Mutating a minibinder against a Pyrococcus furiosus electron transfer subunit

A tryptophan on a β-strand was the most distinctive residue of the site, which also took in a second tryptophan, the N-terminus and several hydrophobic and charged side chains. The target was the electron transfer subunit of the probable dihydroorotate dehydrogenase B (NAD(+)) from Pyrococcus furiosus, and the binder was a helical protein of 67 residues. All structures and outcomes here were computed rather than measured, with each design judged at its predicted interface.

Target sequence: MLRRVSIEETWEVAKNIKAFRLSEKLEFTPGQFIMLWLPGVEEKPLSLADKNLIMVKKVGRFTNELFKLKEGDYVWIRGPYGHGFSGKGKSVALIAGGIGIPPIYALAKYGNFKRSILIYGARTKEEIALPKDIESYVDEVIITTDDGSYGIKGFPTDVLMERRSEFDYVYACGPEIMLAKILEIMEFENVEVSAERYMKCGIGVCGSCALGPYLVCRDGPVFSGKQLINTEFGKYSRTPDGRIKPL

Starting binder: DRFAELKRRIRAARTEDEIESVLIRHQNSPEGAAEMVRILDQVEEEGPEDPAELRAAVERALDRLAQ

Predicted complex (target, then binder):
């Protein structure tokens, strides 16, 4: 049910990225999301990083308004919704790009893997939005930056290509181009990705979040490679008014 | 009744989530959202336990605001 919650704590994680700790803890599966409503502004899906934690990148009107909120301010939430990560595999790669980190961080924390390697990509050092406690949940952290300003110059997919034989399962969230390449490297086997599509309702009734035969909010946001192999994923998406938008 | 369309959509909704989604998506203006917040606060005070009770509570709150 839709309910009002307060912001207990908010802090800057990286340039233009804030974390918000909410007053309500939710039972969830890593990969699930909430719908957060700012009255008079908009309602948007946000992946849970933890039971009461979201991370937000400043990119438009909704996020600009959300960034203005302080400790003690209220938001409205509903959820969690969606199909989360399976948690399969014993030696896994956890791959995140940019603001794709929330569901991957949650999986790192609550997944029960024998070995896990986080591969995180950002454009620059200033945009690295990696929670400081991530090292307590994974066995290795590898950071790439597009410009080489920190860690390895390049992309998370470069690291995956080099080390893929170490992993029996791969989990990823981030830019769709990155996810498409990960699916290709894994040949759509032993891989799950979190897909993003435009959402209105978040509950599978409006049809706005279509992806192949699926609705992202109902059937995803997490999909297996097998589900995505014969879809338009990684090729194009649609604008809110239905026009094709190449990646 | 300025809420006639909204009432029709609420009556067509089957679940609590659907009813609430209809309410919050009805208007995006600060004034319209403030009205929906007042409706939600009134409905919470009544404590509906199923979609039929929720729908009835929402309609009572809408009728009050329409005056």
């Amino acid at each position: 049910m839709l309910r009002r919650v307060s912001i207990e704590e908010t802090w800057e994680v990286a340039k233009n990225i804030k974390a918000f700790r909410l007053s309500e803890k939710l039972e969830f599966t890593p990969g699930q999301f909430i719908m957060l409503w700012l009255p008079g502004v908009e309602e948007k899906p946000l992946s849970l990083a933890d039971k009461n934690l979201i991370m937000v990148k400043k990119v438009g009107r909704f996020t600009n308004e959300l960034f203005k909120l302080k400790e003690g301010d209220y938001v409205w939430i509903r959820g969690p919704y969606g199909h989360g990560f399976s948690g399969k595999g014993k030696s896994v790669a956890l791959i995140a790009g940019g603001i794709g980190i929330p569901p991957i961080y949650a999986l790192a924390k609550y997944g029960n893997f024998k070995r896990s390697i986080l591969i995180y990509g950002a454009r620059t050092k200033e945009e690295i939005a990696l929670p400081k406690d991530i090292e307590s949940y994974v066995d290795e952290v590898i950071i790439t930056t597009d410009d080489g300003s920190y860690g390895i110059k390049g992309f998370p997919t470069d690291v995956l290509m080099e080390r893929r034989s170490e992993f029996d399962y791969v989990y990823a969230c981030g830019p769709e181009i990155m996810l498409a390449k990960i699916l290709e490297i894994m040949e759509f086997e032993n891989v799950e990705v979190s897909a993003e599509r435009y959402m209105k309702c978040g509950i599978g009734v409006c049809g706005s979040c279509a992806l192949g035969p699926y609705l992202v909010c109902r059937d995803g946001p997490v999909f297996s490679g097998k589900q995505l192999i014969n879809t338009e994923f990684g090729k194009y998406s649609r604008t809110p008014d239905g026009r094709i938008k190449p990646l | 009744d300025r809420f006639a369309e909204l009432k029709r959509r609420i009556r067509a909704a089957r679940t609590e989530d659907e009813i609430e989604s209809v309410l919050i998506r009805h208007q995006n203006s600060p004034e319209g959202a403030a009205e929906m917040v007042r409706i939600l606060d009134q409905v919470e005070e009544e404590g509906p336990e199923d979609p039929a009770e929720l729908r009835a509570a929402v309609e009572r709150a809408l009728d009050r605001l329409a005056q």

In the starting model, binder helix 2 ran past the target's Met1, Leu2, Trp37, Tyr81 and the loop from Lys200 to Val205. Helix 3 lay against the target's Trp37, Pro39 and Trp76 and reached Arg4. Each round mutated the baseline, meaning the best design up to that point.

1. Leu40→Tyr replaced a helix 3 leucine that rested against the target's Leu2, Trp37 and Trp76. Relative to the baseline, predicted binding was about the same, and the leucine stayed. The pose shifted, with the tyrosine touching target Met1, Leu2 and Trp37 but not Trp76. Binder Asp41 lost its salt bridge to target Arg4, while binder Asp17 gained one to target Arg218, so gains and losses may have cancelled.

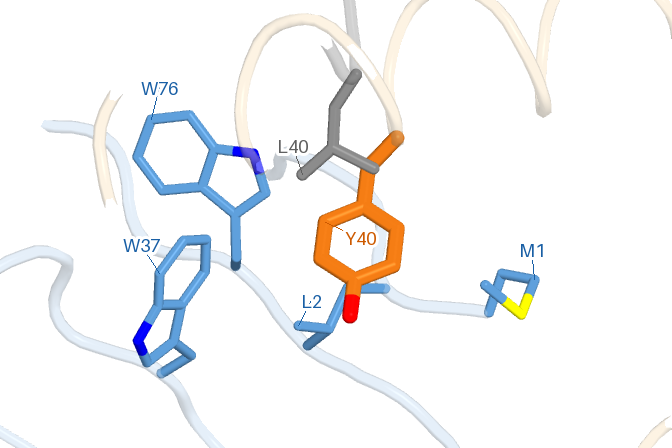
Leu40→Tyr, with the old side chain in gray, the new one in orange, and target Met1, Leu2, Trp37 and Trp76 in blue. Dashes in these pictures mark polar contacts in a single prediction; the text goes by what most predictions agree on, which may be fewer bonds.

2. Ser21→Asp/Glu35→Asp/Leu40→Phe/Leu54→Arg spanned three helices. Ser21 had grazed target Arg78 and Cys201, Glu35 had no lasting contact, Leu40 lay on target Leu2 and both tryptophans, and Leu54 touched target Met1. In modelled binding, the variant was probably impaired, and it was dropped. Asp21 met target Val205, Phe40 traded target Trp37 for Met1, Arg54 stayed on Met1, and Asp35 remained free. No single mutation could be blamed.

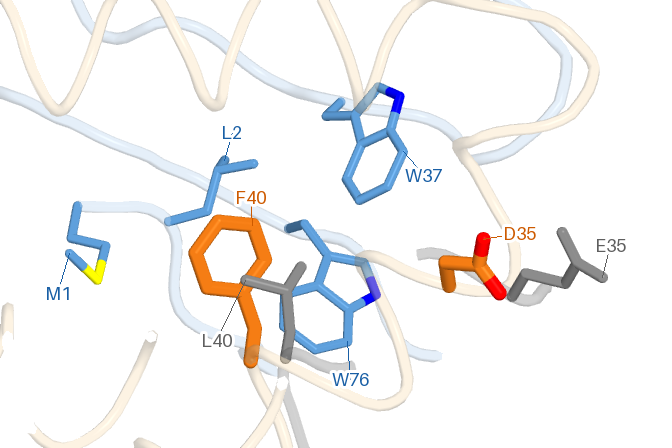
Leu40→Phe and Glu35→Asp, with target Met1, Leu2, Trp37 and Trp76.

3. Leu54→Tyr changed only the helix 4 residue touching target Met1. Swapped into the baseline, it boosted predicted binding and was carried forward. The tyrosine made no persistent contact with the target, so the contacts did not explain the gain. Possibly a side chain with a polar tip suited this edge of the interface better.

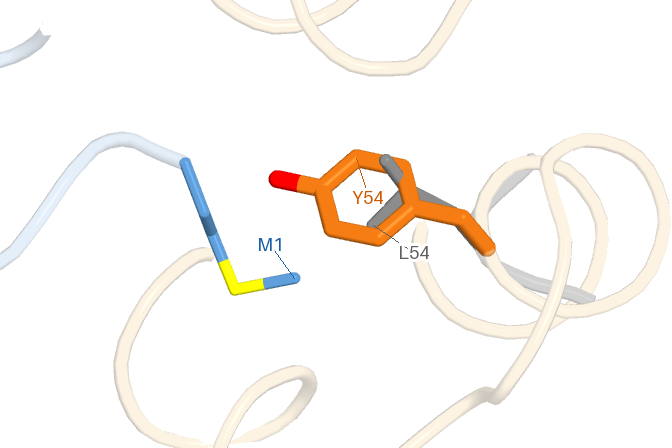
Leu54→Tyr, with target Met1.

4. Ala56→Arg altered a helix 4 position with no regular partner on the target. It registered as roughly neutral for computed affinity and was not kept. The arginine found no partner either. Elsewhere, binder Glu16 reached target Met1, while binder Arg14 and Arg25 sat near like charges on the target, Arg218 and Lys200, apparently with little net effect.

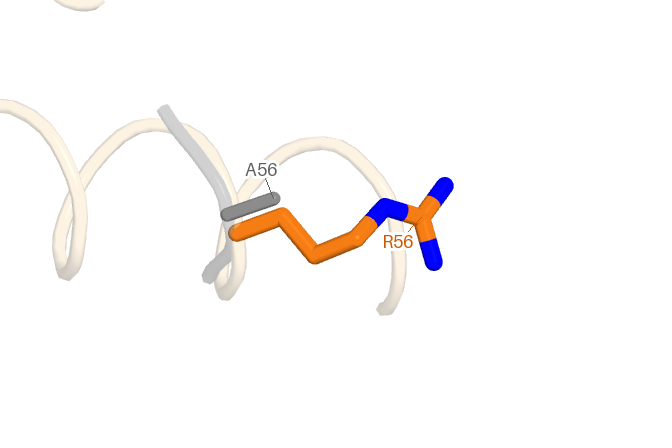
Ala56→Arg, with no target residue near enough to draw.

5. Ile10→Val/Glu20→Asp/Ser21→Asp/Tyr54→Leu came next. Glu20 had lain against target Met1 and Leu2 and hydrogen-bonded to the Leu2 backbone, Ser21 had brushed target Arg78 and Cys201, and the other two had no stable contacts. Predicted binding held about level, and the baseline stood. Asp20 preserved the glutamate's interactions, Asp21 formed a salt bridge with target Arg78 and touched Cys201 and Ile203, and Leu54 returned to target Met1. Binder Gln27 also engaged target Trp37 and Gly40, but lost contacts with target Lys200 and Val205, or the restored leucine, may have offset these additions.

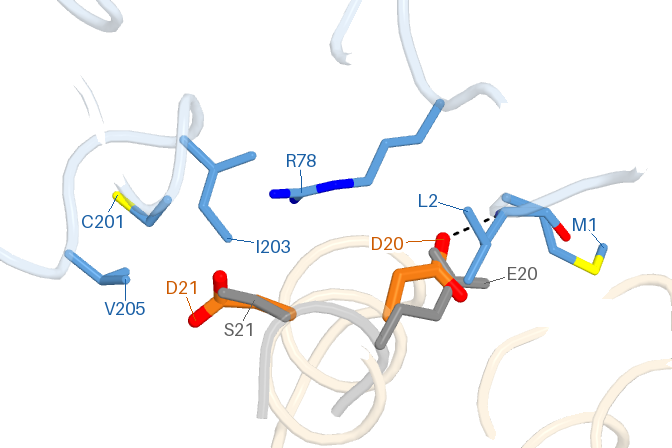
Glu20→Asp and Ser21→Asp, with target Met1, Leu2, Arg78, Cys201, Ile203 and Val205.

6. Glu20→Asp/Gln27→Ser/Ile39→Val/Val43→Ile shortened the acid at target Met1 and Leu2 and changed three residues that lacked consistent contacts. The variant's predicted binding was improved, and it became the baseline. Asp20 kept the hydrogen bond to the Leu2 backbone and also touched target Arg78, while Ser27, in a binder loop, settled against target Trp37. Val39 and Ile43 stayed out of contact, but binder Met36 reached Trp37, and binder Pro48 and Tyr54 reached Met1. A closer fit around those two target residues was a plausible cause, though no mutation could be credited alone.

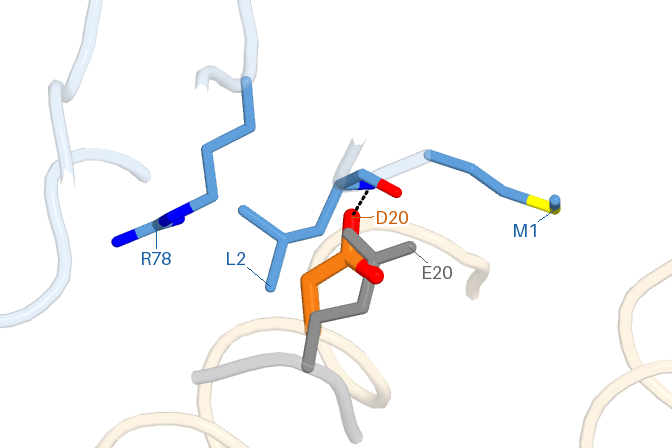
Glu20→Asp, with target Met1, Leu2 and Arg78.

7. Tyr54→Arg replaced the tyrosine, which by now leaned on target Met1. The change strengthened modelled binding and was adopted. The arginine also lay against Met1, and binder Asp17 gained a hydrogen bond to that residue's backbone, although some packing was lost elsewhere. Arginine can offer its aliphatic stem to a methionine while leaving its charge in water, and that arrangement may have favored the new bond.

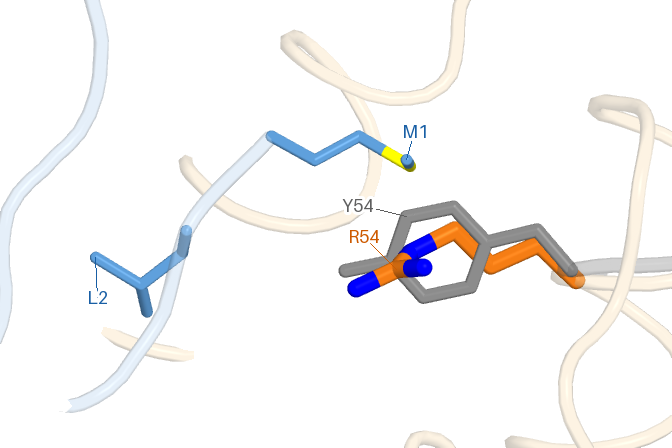
Tyr54→Arg, with target Met1 and Leu2.

8. Arg54→Leu put the original residue in place of the arginine on target Met1. The prediction flagged a large loss of affinity, so the arginine was retained. Leucine still touched Met1, but the hydrogen bond from binder Asp17 to its backbone disappeared, as did binder Arg25's contact with target Lys200 and binder Val37's with target Trp76. This suggested that the arginine helped seat the binder as a whole, beyond simply covering the methionine.

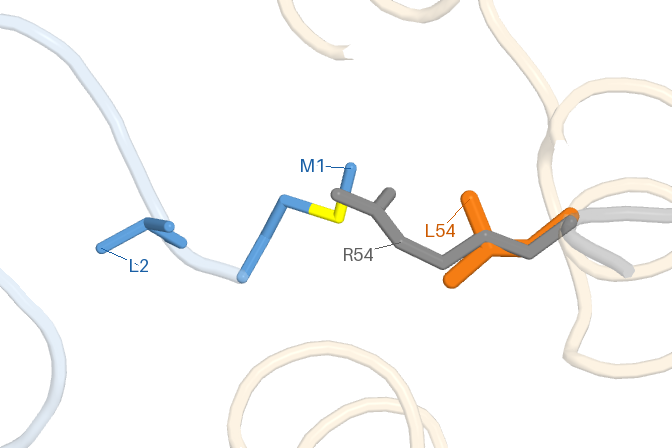
Arg54→Leu, with target Met1 and Leu2.

9. Asp20→Val exchanged the helix 2 residue that touched target Leu2 and hydrogen-bonded to its backbone. Against the baseline, computed binding deteriorated sharply, and the mutation was discarded. The binder could no longer be placed reliably. Valine's side chain cannot accept a hydrogen bond, so the likely cause was the loss of an anchor that both glutamate and aspartate had supplied.

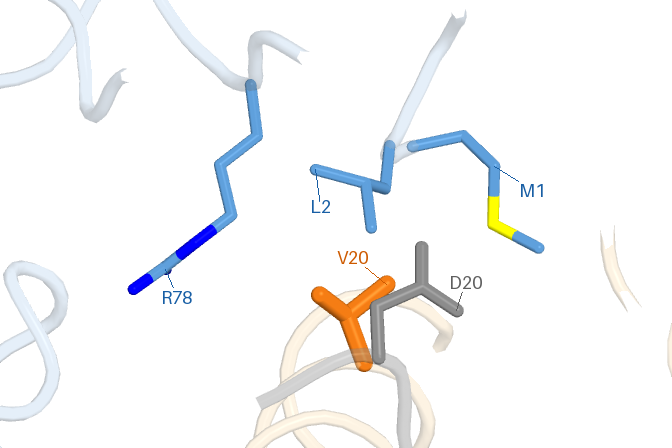
Asp20→Val, with target Met1, Leu2 and Arg78.

10. Glu35→Leu made a helix 3 residue hydrophobic at a position with no sustained target contact. Predicted binding was severely impaired, and the glutamate stayed. The leucine did not engage the target either, so its own contacts offered no explanation. The effect may have been indirect: amid other rearrangements, binder Asp17 lost its bond to target Met1, and binder Leu40 came off target Trp37.

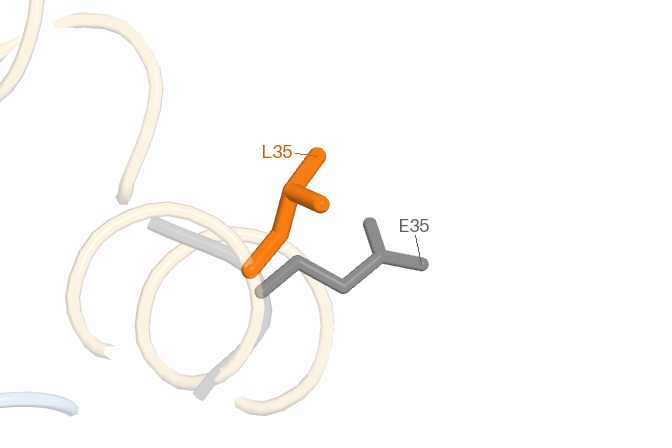
Glu35→Leu, with no target residue within drawing range.

11. Glu16→Phe put an aromatic ring on helix 2, where the glutamate lay against target Met1. The substitution weakened expected binding and was not kept. Phenylalanine touched the same methionine, leaving the decline unexplained by contacts. An acid may simply have been better suited to the surroundings of the target's N-terminal amino group.

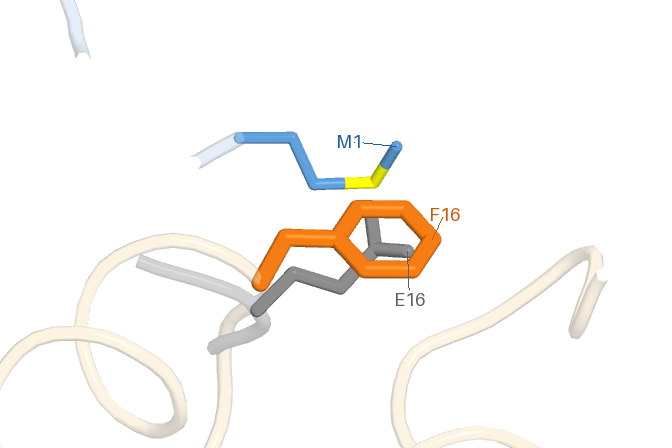
Glu16→Phe, with target Met1.

12. Glu18→Trp/Ile24→Glu/Ser29→Gln/Pro30→Ser ran from helix 2 into helix 3. Glu18 had contacted target Ile203 and Val205, Ile24 had sat on target Trp37 and Glu43, and Ser29 and Pro30 had skimmed target Gly40. The computation pointed to a large affinity loss, and the set was rejected. No dependable pose emerged. Placing a carboxylate against the target's tryptophan and beside its Glu43 was a reasonable suspect, but that mutation was never tested alone.

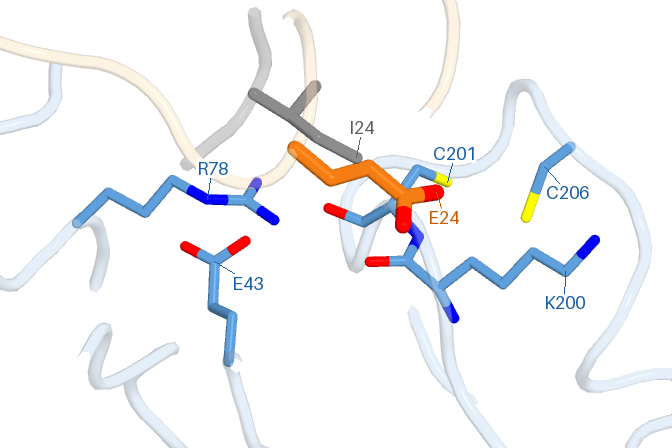
Ile24→Glu, with the old binder laid onto the new pose, and target Glu43, Arg78, Lys200, Cys201 and Cys206.

13. Ile24→Leu moved the branch point of the side chain lying on target Trp37 and Glu43. Predicted binding fell relative to the baseline, which kept its isoleucine. The leucine still touched Trp37 but left Glu43 for target Leu2 and Arg78. Since the two isomers are similarly hydrophobic, shape probably made the difference.

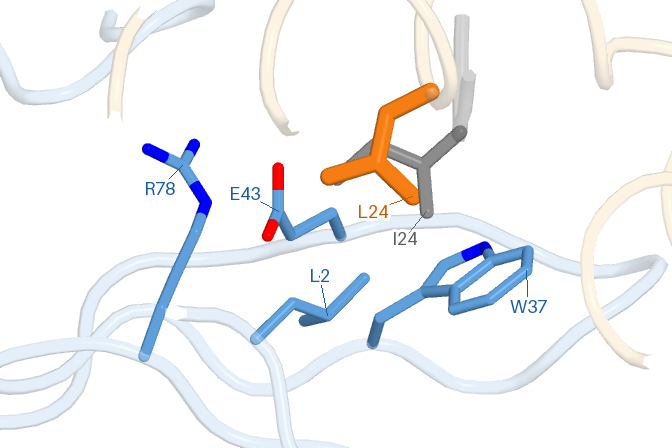
Ile24→Leu, with target Leu2, Trp37, Glu43 and Arg78.

14. Thr15→Asp/Asp20→Tyr/Ile24→Leu/Glu44→Leu changed both the aspartate bonded to target Leu2 and the isoleucine on target Trp37 and Glu43; Thr15 and Glu44 had no settled contacts. Modelled binding was greatly impaired, and the baseline was unchanged. The binder had no convincing placement. That was consistent with the earlier single mutations at positions 20 and 24, although the contributions could not be separated.

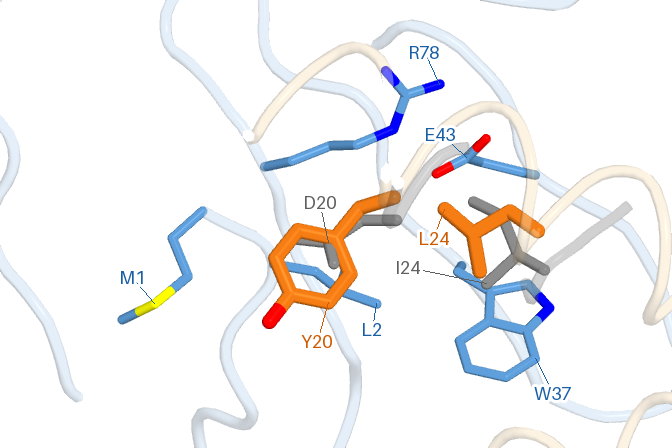
Ile24→Leu and Asp20→Tyr, with target Met1, Leu2, Trp37, Glu43 and Arg78.

15. Ala33→Ser added a hydroxyl to the small helix 3 residue facing target Pro39. Introduced into the baseline, it cut predicted binding steeply and was set aside. The serine kept the proline contact and even hydrogen-bonded to the backbone of target Gly40, while binder Val37 lost touch with target Trp76. The new bond perhaps failed to repay the cost of stripping water from the hydroxyl and disturbing the helix's packing.

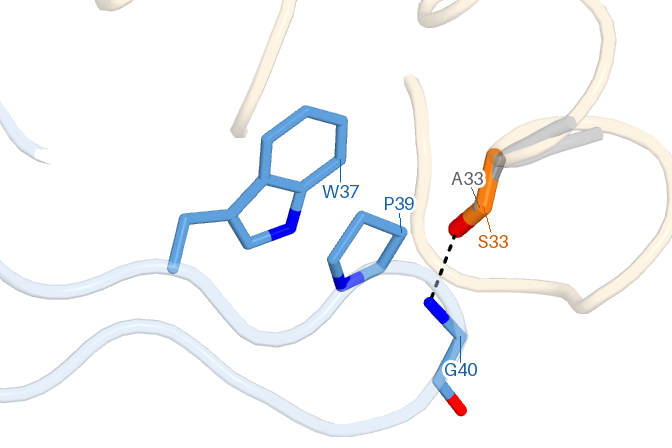
Ala33→Ser, with target Trp37, Pro39 and Gly40.

16. Asp41→Tyr replaced the helix 3 acid that formed a salt bridge with target Arg4. The model signalled a large drop in affinity, and the aspartate stayed. The tyrosine hydrogen-bonded to Arg4 and lay against both it and target Trp76. In this pose, a bulky neutral ring was apparently a poor substitute for the charge pair.

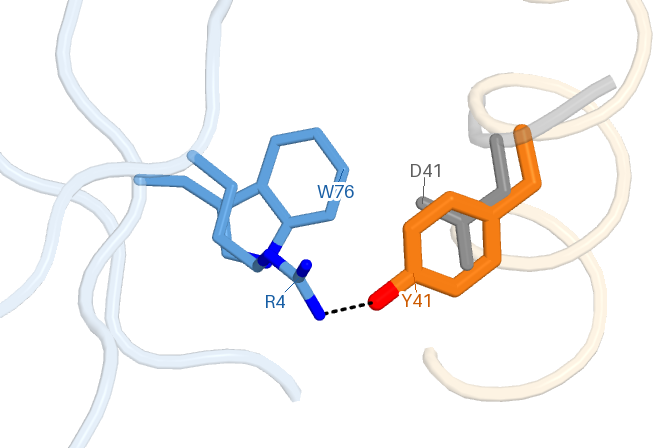
Asp41→Tyr, with target Arg4 and Trp76.

The best design overall was the baseline from round 7, which differed from the start by Glu20→Asp/Gln27→Ser/Ile39→Val/Val43→Ile/Leu54→Arg. Its predicted binding was far better than that of the starting design, and its interface was modelled with moderate confidence.

Final binder: DRFAELKRRIRAARTEDEIDSVLIRHSNSPEGAAEMVRVLDQIEEEGPEDPAERRAAVERALDRLAQ

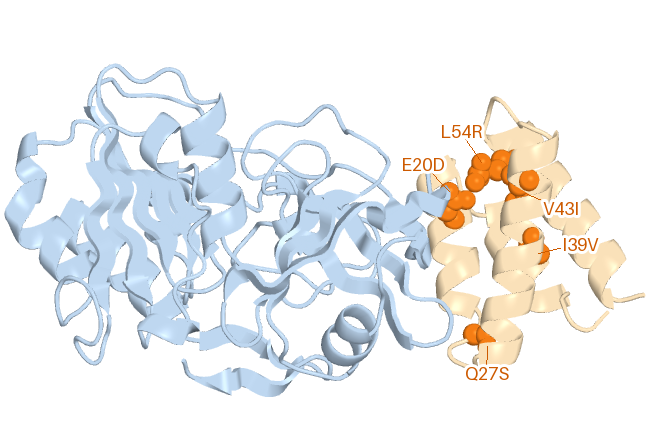
The whole final complex, with the target in pale blue, the binder in pale orange, and side chains that differ from the start as orange spheres.

For this target, the predictions favored a closely fitted aliphatic patch, made of binder Ile24, Ala33, Val37 and Leu40, over the target's Leu2, Trp37, Pro39 and Trp76. They preferred isoleucine to leucine at position 24 and alanine to serine at 33, and an aromatic ring at 40 brought no evident benefit.

Around that patch they favored polar anchors on the binder: a carboxylate at position 20 for the backbone of target Leu2, Asp41 for target Arg4, and arginine over tyrosine or leucine at 54, beside target Met1. Binder Asp17, which was never mutated, hydrogen-bonded to target Met1 and Tyr81, and together with binder Glu18 covered target Ile203. The changes most consistently disfavored were swaps of the binder's acids at 16, 20, 35 and 41 for hydrophobic or aromatic residues, even where the acid had no lasting contact with the target or its replacement made new ones.